# Nanobody substitutions against 50S ribosomal protein L7/L12

The target is 50S ribosomal protein L7/L12 from candidate-phyla bacteria, possibly a single domain.

Target sequence: MGKIIEGHFDGQNMIGPDGKTYPVPANYASKSKLIEGDTLKLTIATDGSFIYKQIGPIERKKLIARIELDNGQYVAVVGDNHYKVLYASVTYFKAQPGDEVTIVLPMSGEANWAAIEAVIGA

Starting nanobody, numbered sequentially: QVQLVESGGGLVQAGGSLRLSCTASGYTKFTPNYAWYRQAPGKERELVAAILNPRGLDYADSVKGRFTISRDNTKNTVSLQMDSLKPEDTAVYYCNADFFAEFMGAWHIFWGQGTQVTVSS

Predicted complex (target, then binder):
Amino acid sequence: MGKIIEGHFDGQNMIGPDGKTYPVPANYASKSKLIEGDTLKLTIATDGSFIYKQIGPIERKKLIARIELDNGQYVAVVGDNHYKVLYASVTYFKAQPGDEVTIVLPMSGEANWAAIEAVIGA
Amino acid sequence: QVQLVESGGGLVQAGGSLRLSCTASGYTKFTPNYAWYRQAPGKERELVAAILNPRGLDYADSVKGRFTISRDNTKNTVSLQMDSLKPEDTAVYYCNADFFAEFMGAWHIFWGQGTQVTVSS
């Protein structure tokens, strides 16, 4: 029987109830459009493999942003706000600096990360 | 079960290069996403590079421009070319594969046993 841990996505990883950080593959986060605050279930199987399932997505809002590269970090810019985006998402969607994208954020509250949903005009 | 076997680790002087390879077996029908993670003593396992099917790349900031991930789907192999190695690259490097299992509605992530890379100054 494997170990089950529930935690929340912090923009890159899962934070468990013990405060420990558990790796969330960038490809999973990018393709699933995970955002800060989403609740994840991690099952650690007896062979050490990880099984992730999203079990509590938070309410989302969508905004139009421009992708920019800021000192090696891709960000989505909406007015004066800058949100980090996963590099895997940028390359998956083939976004480039200057492109407009639809991003997903938590409906309310603070966020440092955004998920890319689509490149505008694709 | 899926098995991932890493090779190519070893001892290298700073500024040198290594090429890590990972072969996946036990897959029947899936083309997984691949990644390399590393873990130095006393640190958490961190992403080094990822390559998504059908496309998408991710690199840790600390390795951009020095490391290159590639894959060969016909051989179920993922490789990591590591150039301009630094002592801070010293770690156990883990091959990682993941895919979405529609039957379970869940992402499955498999790990190799790891290969040691030691970069001397």
């Amino acid at each position: 029987m494997g170990k089950i841990i529930e935690g929340h996505f912090d923009g890159q990883n899962m934070i468990g109830p013990d405060g420990k950080t558990y790796p969330v593959p960038a490809n999973y986060a990018s393709k699933s459009k995970l955002i800060e605050g989403d609740t994840l279930k991690l099952t650690i199987a007896t062979d050490g493999s990880f099984i992730y399932k999203q079990i509590g997505p938070i309410e989302r809002k969508k905004l139009i942003a421009r992708i920019e590269l800021d000192n090696g970090q891709y960000v989505a810019v909406v007015g004066d706000n800058h949100y980090k985006v996963l590099y895997a998402s940028v390359t998956y969607f083939k976004a480039q600096p200057g492109d407009e994208v639809t991003i997903v954020l938590p409906m309310s509250g603070e966020a440092n990360w955004a998920a890319i949903e689509a490149v505008i005009g694709a | 079960q899926v098995q991932l076997v890493e090779s190519g680790g070893g001892l290298v002087q700073a500024g040198g290069s290594l090429r890590l390879s990972c072969t996946a077996s036990g897959y029947t029908k899936f083309t997984p996403n691949y990644a390399w993670y590393r873990q130095a003593p006393g640190k958490e396992r961190e992403l080094v590079a990822a390559i998504l099917n059908p496309r998408g790349l991710d690199y840790a900031d600390s390795v951009k421009g020095r490391f290159t991930i590639s894959r060969d789907n016909t051989k179920n192999t993922v490789s990591l070319q590591m150039d301009s190695l630094k002592p801070e690259d010293t770690a156990v490097y883990y091959c990682n594969a993941d895919f979405f299992a529609e039957f379970m509605g869940a992402w499955h992530i498999f790990w190799g046993q790891g290969t040691q890379v030691t970069v001397s100054s």

All structures and binding outcomes here are computed, not measured.

## R55N + D98T

The binder's R55, in CDR2, rests against the target's Y92 and K94 and hydrogen-bonds to the Y92 backbone. In CDR3, D98 touches target P25 and hydrogen-bonds to N27. How does R55N + D98T compare with the starting design?

It is predicted to underperform, and no reliable pose emerges. The shorter replacements may not reach their partners, though either could be responsible.

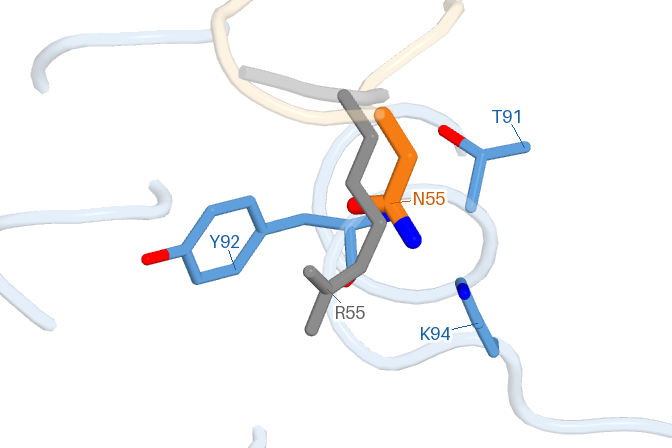
R55N overlaid on the earlier pose near target T91, Y92 and K94, with the old side chain gray, the new orange and target residues blue. Throughout, dashed lines are the polar contacts of just the one model drawn; the text goes by what most predictions agree on, which may be fewer bonds.

## D98N + M104L

The binder's D98 contacts target P25 and N27, while M104, also in CDR3, grazes target K53. Does D98N + M104L push affinity up or down?

Up, in the prediction, and this becomes the running best. N98 still touches P25 without the N27 hydrogen bond, and L104 only brushes K53. Removing a charge beside P25 might help, but the contacts do not explain the gain.

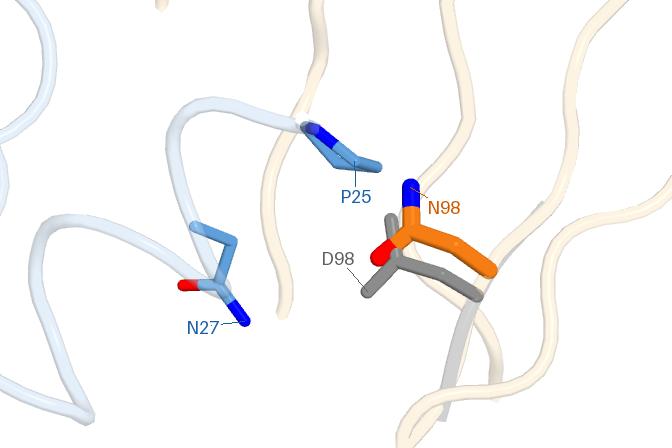
D98N beside target P25 and N27.

## R55D + N98W

The binder's R55 meets target Y92 and the like-charged K94, and N98 lies against target P25. Should we expect R55D + N98W to boost binding?

No, a large decline is predicted, with no dependable pose. Aspartate could attract K94 but gives up arginine's reach and hydrogen-bond donors, while tryptophan may crowd P25.

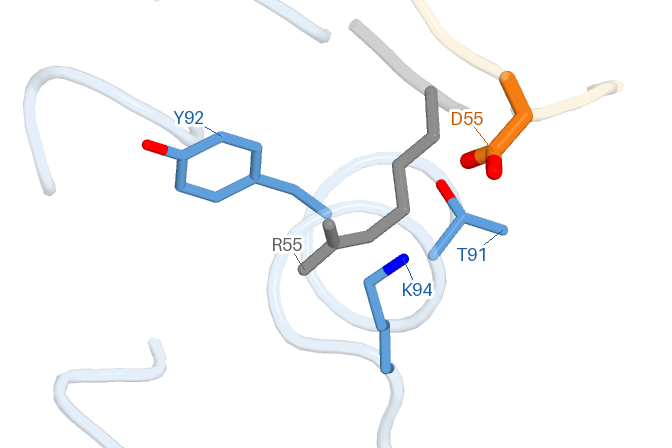
R55D near target T91, Y92 and K94.

## G105N + W107H

In CDR3, G105 skims target K53. The binder's W107 leans on target Y28 and K31 and pairs backbones with Y52. How does G105N + W107H affect the binder?

It is predicted to outperform the running best, and both substitutions carry forward. H107 keeps Y28 and Y52, gives up K31, touches P25 and hydrogen-bonds to N27. N105 still only skims K53.

Elsewhere, the binder's L104 gains a backbone hydrogen bond to K53, A106 settles against K53, and framework E44 bonds to the target's T21 backbone. The smaller, polar ring may let the loop seat better, though neither substitution is isolated.

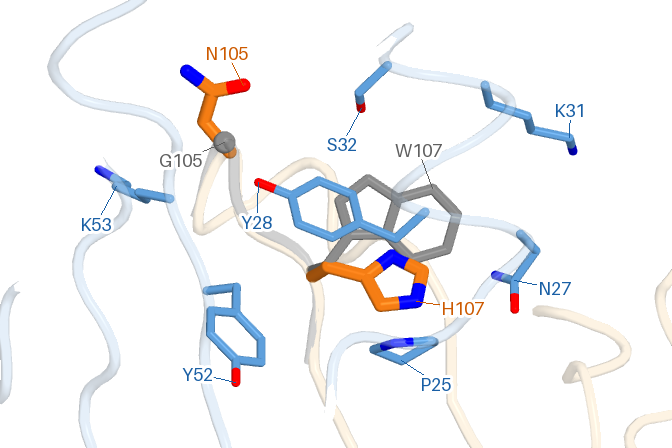
W107H and G105N among target P25, N27, Y28, K31, S32, Y52 and K53.

## D58Y

The binder's D58, in CDR2, sits against the target's helical Y87 and A88. Which way does D58Y move affinity?

Sharply down, by prediction, and the pose becomes uncertain. This spot may favor a short, polar side chain over a bulky ring.

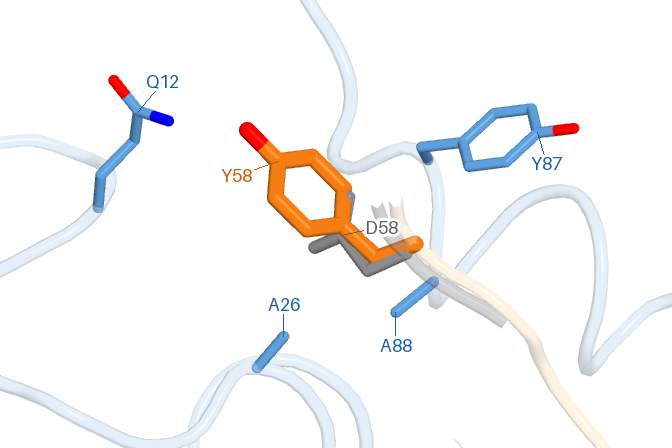
D58Y overlaid on the earlier pose near target Q12, A26, Y87 and A88.

## L57I + F110Y

In CDR2, L57 makes a backbone hydrogen bond to target T91. In CDR3, F110 rests on target S49. Is L57I + F110Y likely to strengthen binding?

No, modelled binding is much weaker, with no trustworthy pose. Isoleucine branches next to the backbone and could disturb the T91 bond, or tyrosine's added hydroxyl may fit poorly.

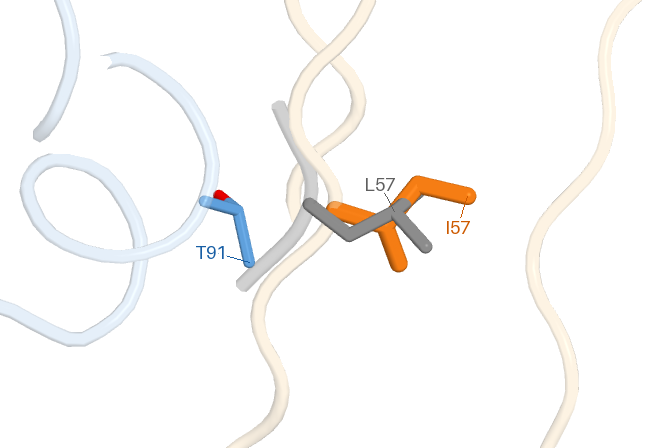
L57I overlaid on the earlier pose beside target T91.

## G56N + I109M

The binder's G56, in CDR2, lightly touches target T91 and Y92. Its CDR3 residue I109 nestles against target P25, F50 and Y52 and pairs backbones with F50. How does G56N + I109M fare?

It is predicted to fall far below the running best, without a settled pose. CDR2 may need glycine's backbone freedom, or flexible methionine may fill the hydrophobic patch less well than strand-favoring isoleucine.

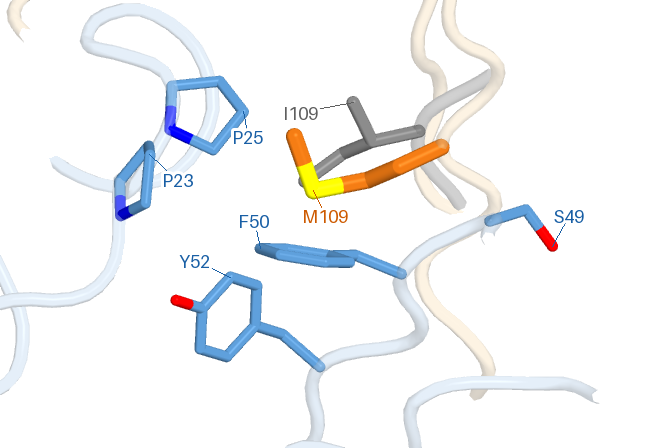
I109M overlaid on the earlier pose among target P23, P25, S49, F50 and Y52.

## L57D + F110G

The binder's L57 bonds through its backbone to target T91, and F110 covers target S49. Does L57D + F110G raise or lower affinity?

It lowers predicted affinity greatly, leaving no reliable pose. Both substitutions remove hydrophobic surface, and glycine may also loosen the stretch of CDR3 that pairs with the target's strand.

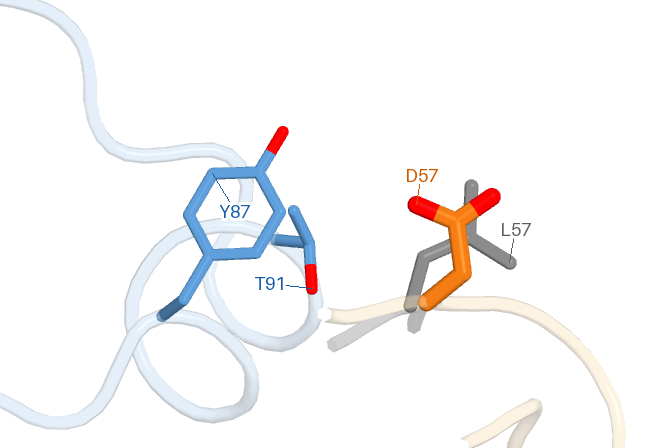
L57D overlaid on the earlier pose near target Y87 and T91.

## L104H

The binder's L104 now has a backbone hydrogen bond to target K53. Should L104H improve binding?

No, expect a steep decline in computed binding, and no pose is convincing. A backbone bond does not require leucine, so the side chain may matter indirectly, by shaping the loop.

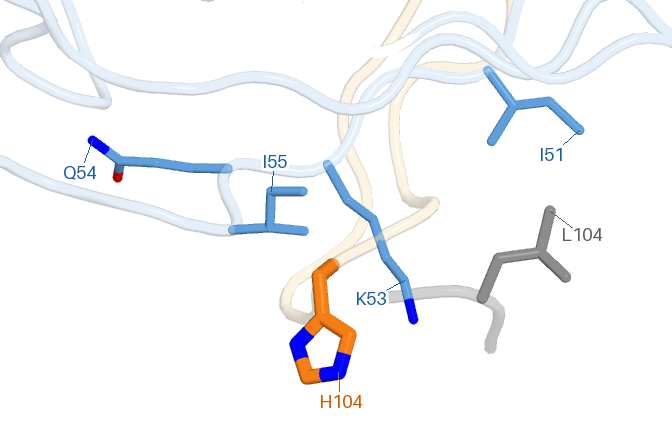
L104H overlaid on the earlier pose near target I51, K53, Q54 and I55.

## L104T

Again the binder's L104 holds target K53 through its backbone. How does L104T compare with the running best?

It is predicted to underperform. The binder adopts a different pose, in which T104 has no consistent target contact. Like histidine, threonine is more polar than leucine, which suggests the loop prefers a hydrophobic residue here.

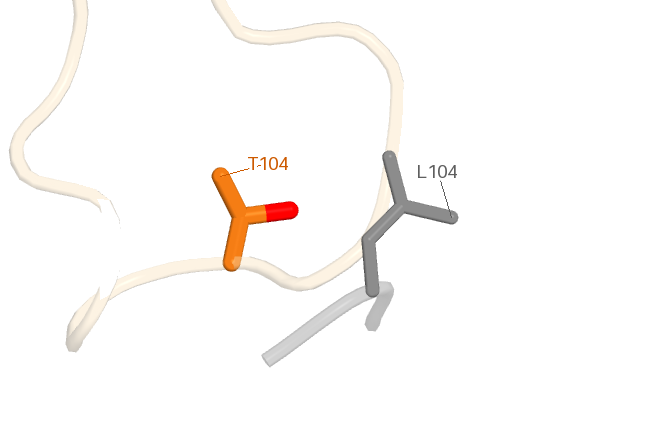
L104T with the old binder overlaid on the new pose and no target residue close enough to draw.

## N33Y

The binder's N33, in CDR1, touches the target's helical N27. Does N33Y send affinity up or down?

Far down, the prediction says, with no dependable pose. Target N27 also meets the binder's L52, N98 and H107, so there is probably little room for a ring.

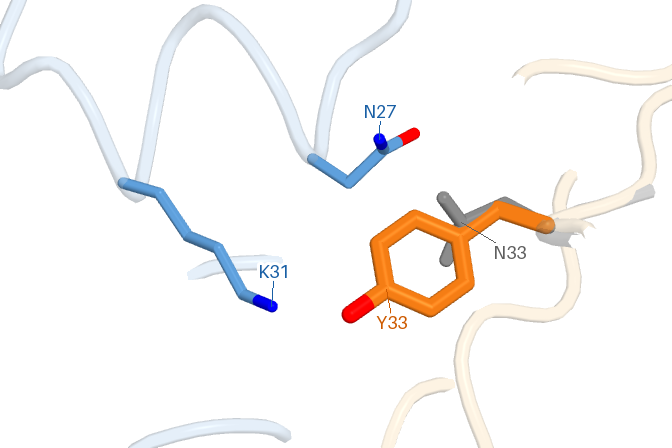
N33Y overlaid on the earlier pose near target N27 and K31.

## N33Q + L57S

The binder's N33 lies against target N27, and the L57 backbone bonds to target T91. Should we expect a boost from N33Q + L57S?

No, a large drop is predicted, and the pose is unresolved. Even one extra methylene might crowd N27, but serine's loss of hydrophobic bulk could equally be the cause.

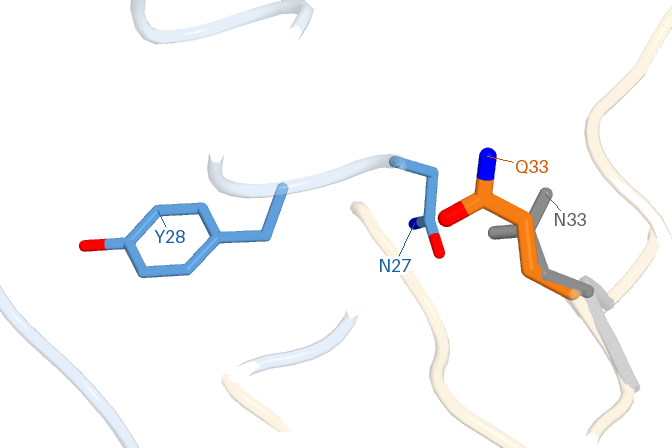
N33Q overlaid on the earlier pose near target N27 and Y28.

## N98T + H107V

In the running best, N98 and H107 both touch target P25 and hydrogen-bond to N27. H107 also contacts Y28 and the Y52 backbone. What does N98T + H107V do?

It is predicted to perform much worse. T98 keeps P25, and V107 touches Y28 and Y52 with its backbone pairing intact, but both N27 hydrogen bonds vanish. The binder also loses the N33 contact with N27 and the L104 bond to K53, while R55 moves away from target K94.

The binder's F100 gains contact with N27 and Y28, which suggests that added packing cannot replace the polar contacts.

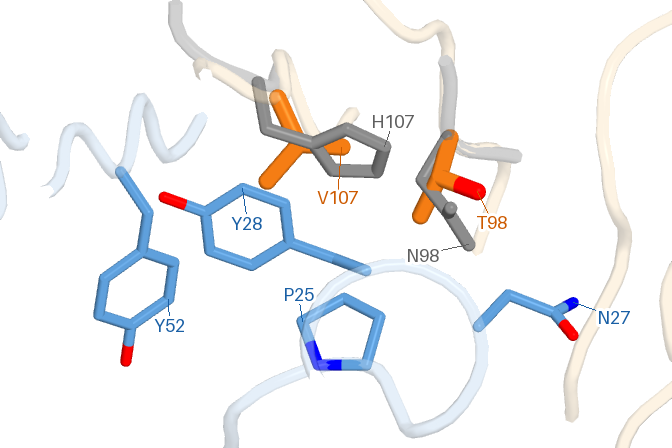
H107V and N98T among target P25, N27, Y28 and Y52.

## D58M + N98S

The binder's D58 touches target Y87 and A88, and N98 engages target P25 and N27. Does affinity rise or fall with D58M + N98S?

Predicted affinity falls a long way, with no credible pose. Methionine, like tyrosine, may be too large at 58, and serine may be too short to reach N27.

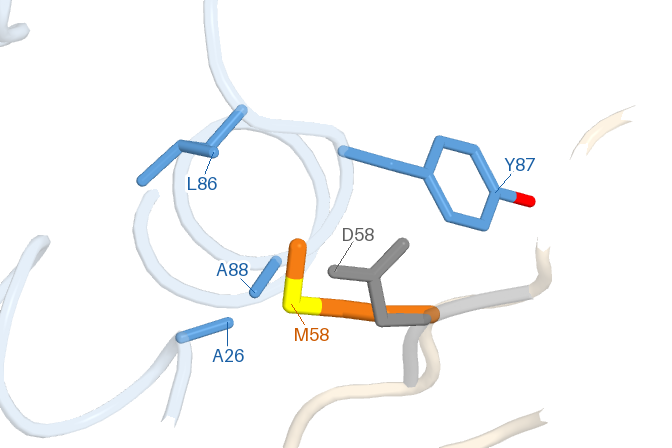
D58M overlaid on the earlier pose near target A26, L86, Y87 and A88.

## G56P + L104N

The binder's G56 brushes target T91 and Y92, and L104 bonds through its backbone to target K53. Will G56P + L104N help binding?

No, a major decline is predicted, and the pose shifts. N104 keeps the K53 bond, but P56 makes no stable contact. The binder's L52 leaves target A88, H107 leaves P25, and R55 moves away from K94. Rigid proline may distort CDR2, though another polar residue at 104 could contribute.

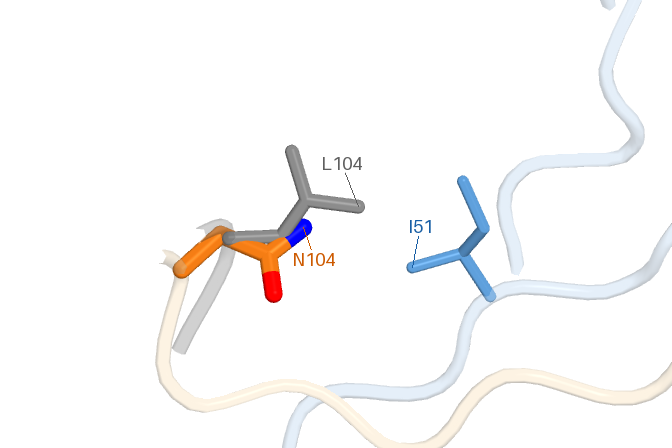
L104N near target I51.

## P54N

The binder's P54, in CDR2, rests on target Y92. How does P54N measure up to the running best?

It is predicted to underperform by a wide margin. The pose changes, and N54 has no lasting target contact. Proline probably both stiffens the loop and offers Y92 a nonpolar surface.

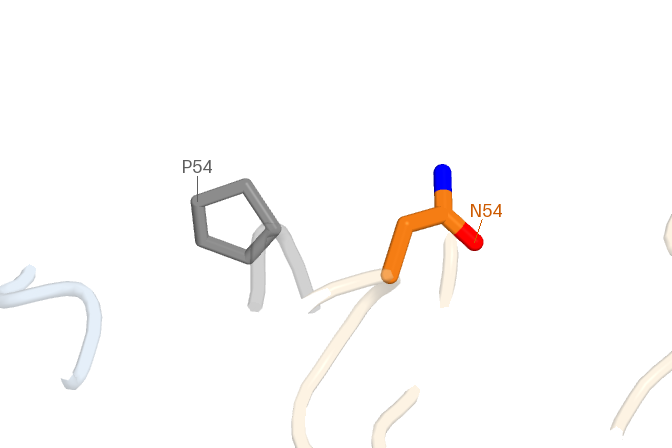
P54N with the old binder overlaid on the new pose and no target residue close enough to draw.

## L57F

The binder's L57 engages target T91 through a backbone hydrogen bond. Does L57F push affinity up or down?

Up, according to the prediction, making this the running best. F57 keeps that bond and adds packing against target Y87 and T91. The binder's D58 gains a hydrogen bond to the target's A88 backbone, while H107 loses P25. The ring probably covers helix surface that isoleucine, aspartate and serine would not.

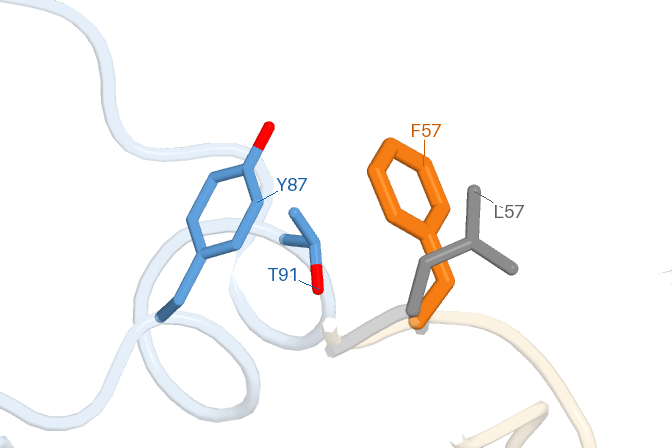
L57F beside target Y87 and T91.

## What the predictions favor

The best design carries L57F + D98N + M104L + G105N + W107H. It is predicted to bind far better than the starting design, with a confidently modelled interface.

Final sequence: QVQLVESGGGLVQAGGSLRLSCTASGYTKFTPNYAWYRQAPGKERELVAAILNPRGFDYADSVKGRFTISRDNTKNTVSLQMDSLKPEDTAVYYCNANFFAEFLNAHHIFWGQGTQVTVSS

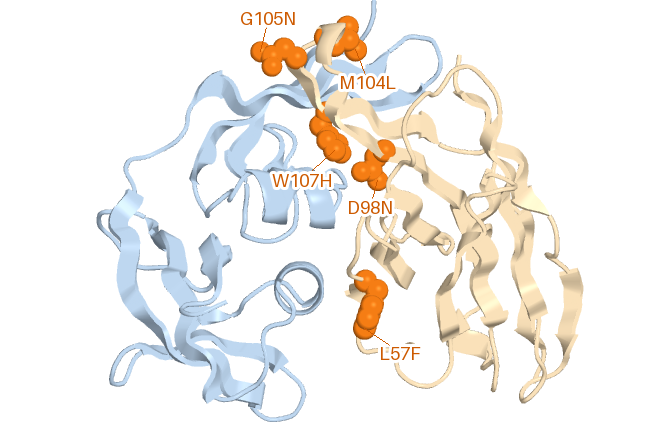
The whole final complex, with the target pale blue, the binder pale orange and side chains that differ from the start as orange spheres.

Along the target's strand from S49 to K53, the predictions favor backbone pairing by binder H107 and I109, with hydrophobic I109 and framework W111 covering the patch around target P23, P25 and F50. They favor leucine over histidine or threonine at binder position 104. Around target N27, they favor compact polar side chains: the binder's N33, N98 and H107.

Against the target's helical Y87, A88, T91 and Y92, they favor an aromatic ring at binder position 57, a short aspartate at 58 and proline at 54. Keeping R55, G56 and F110 looks prudent, although these were only changed in pairs.

The predictions argue against bulky rings at binder positions 33 and 58, polar replacements at 54 and 104, and trading the hydrogen bonds to target N27 for packing alone.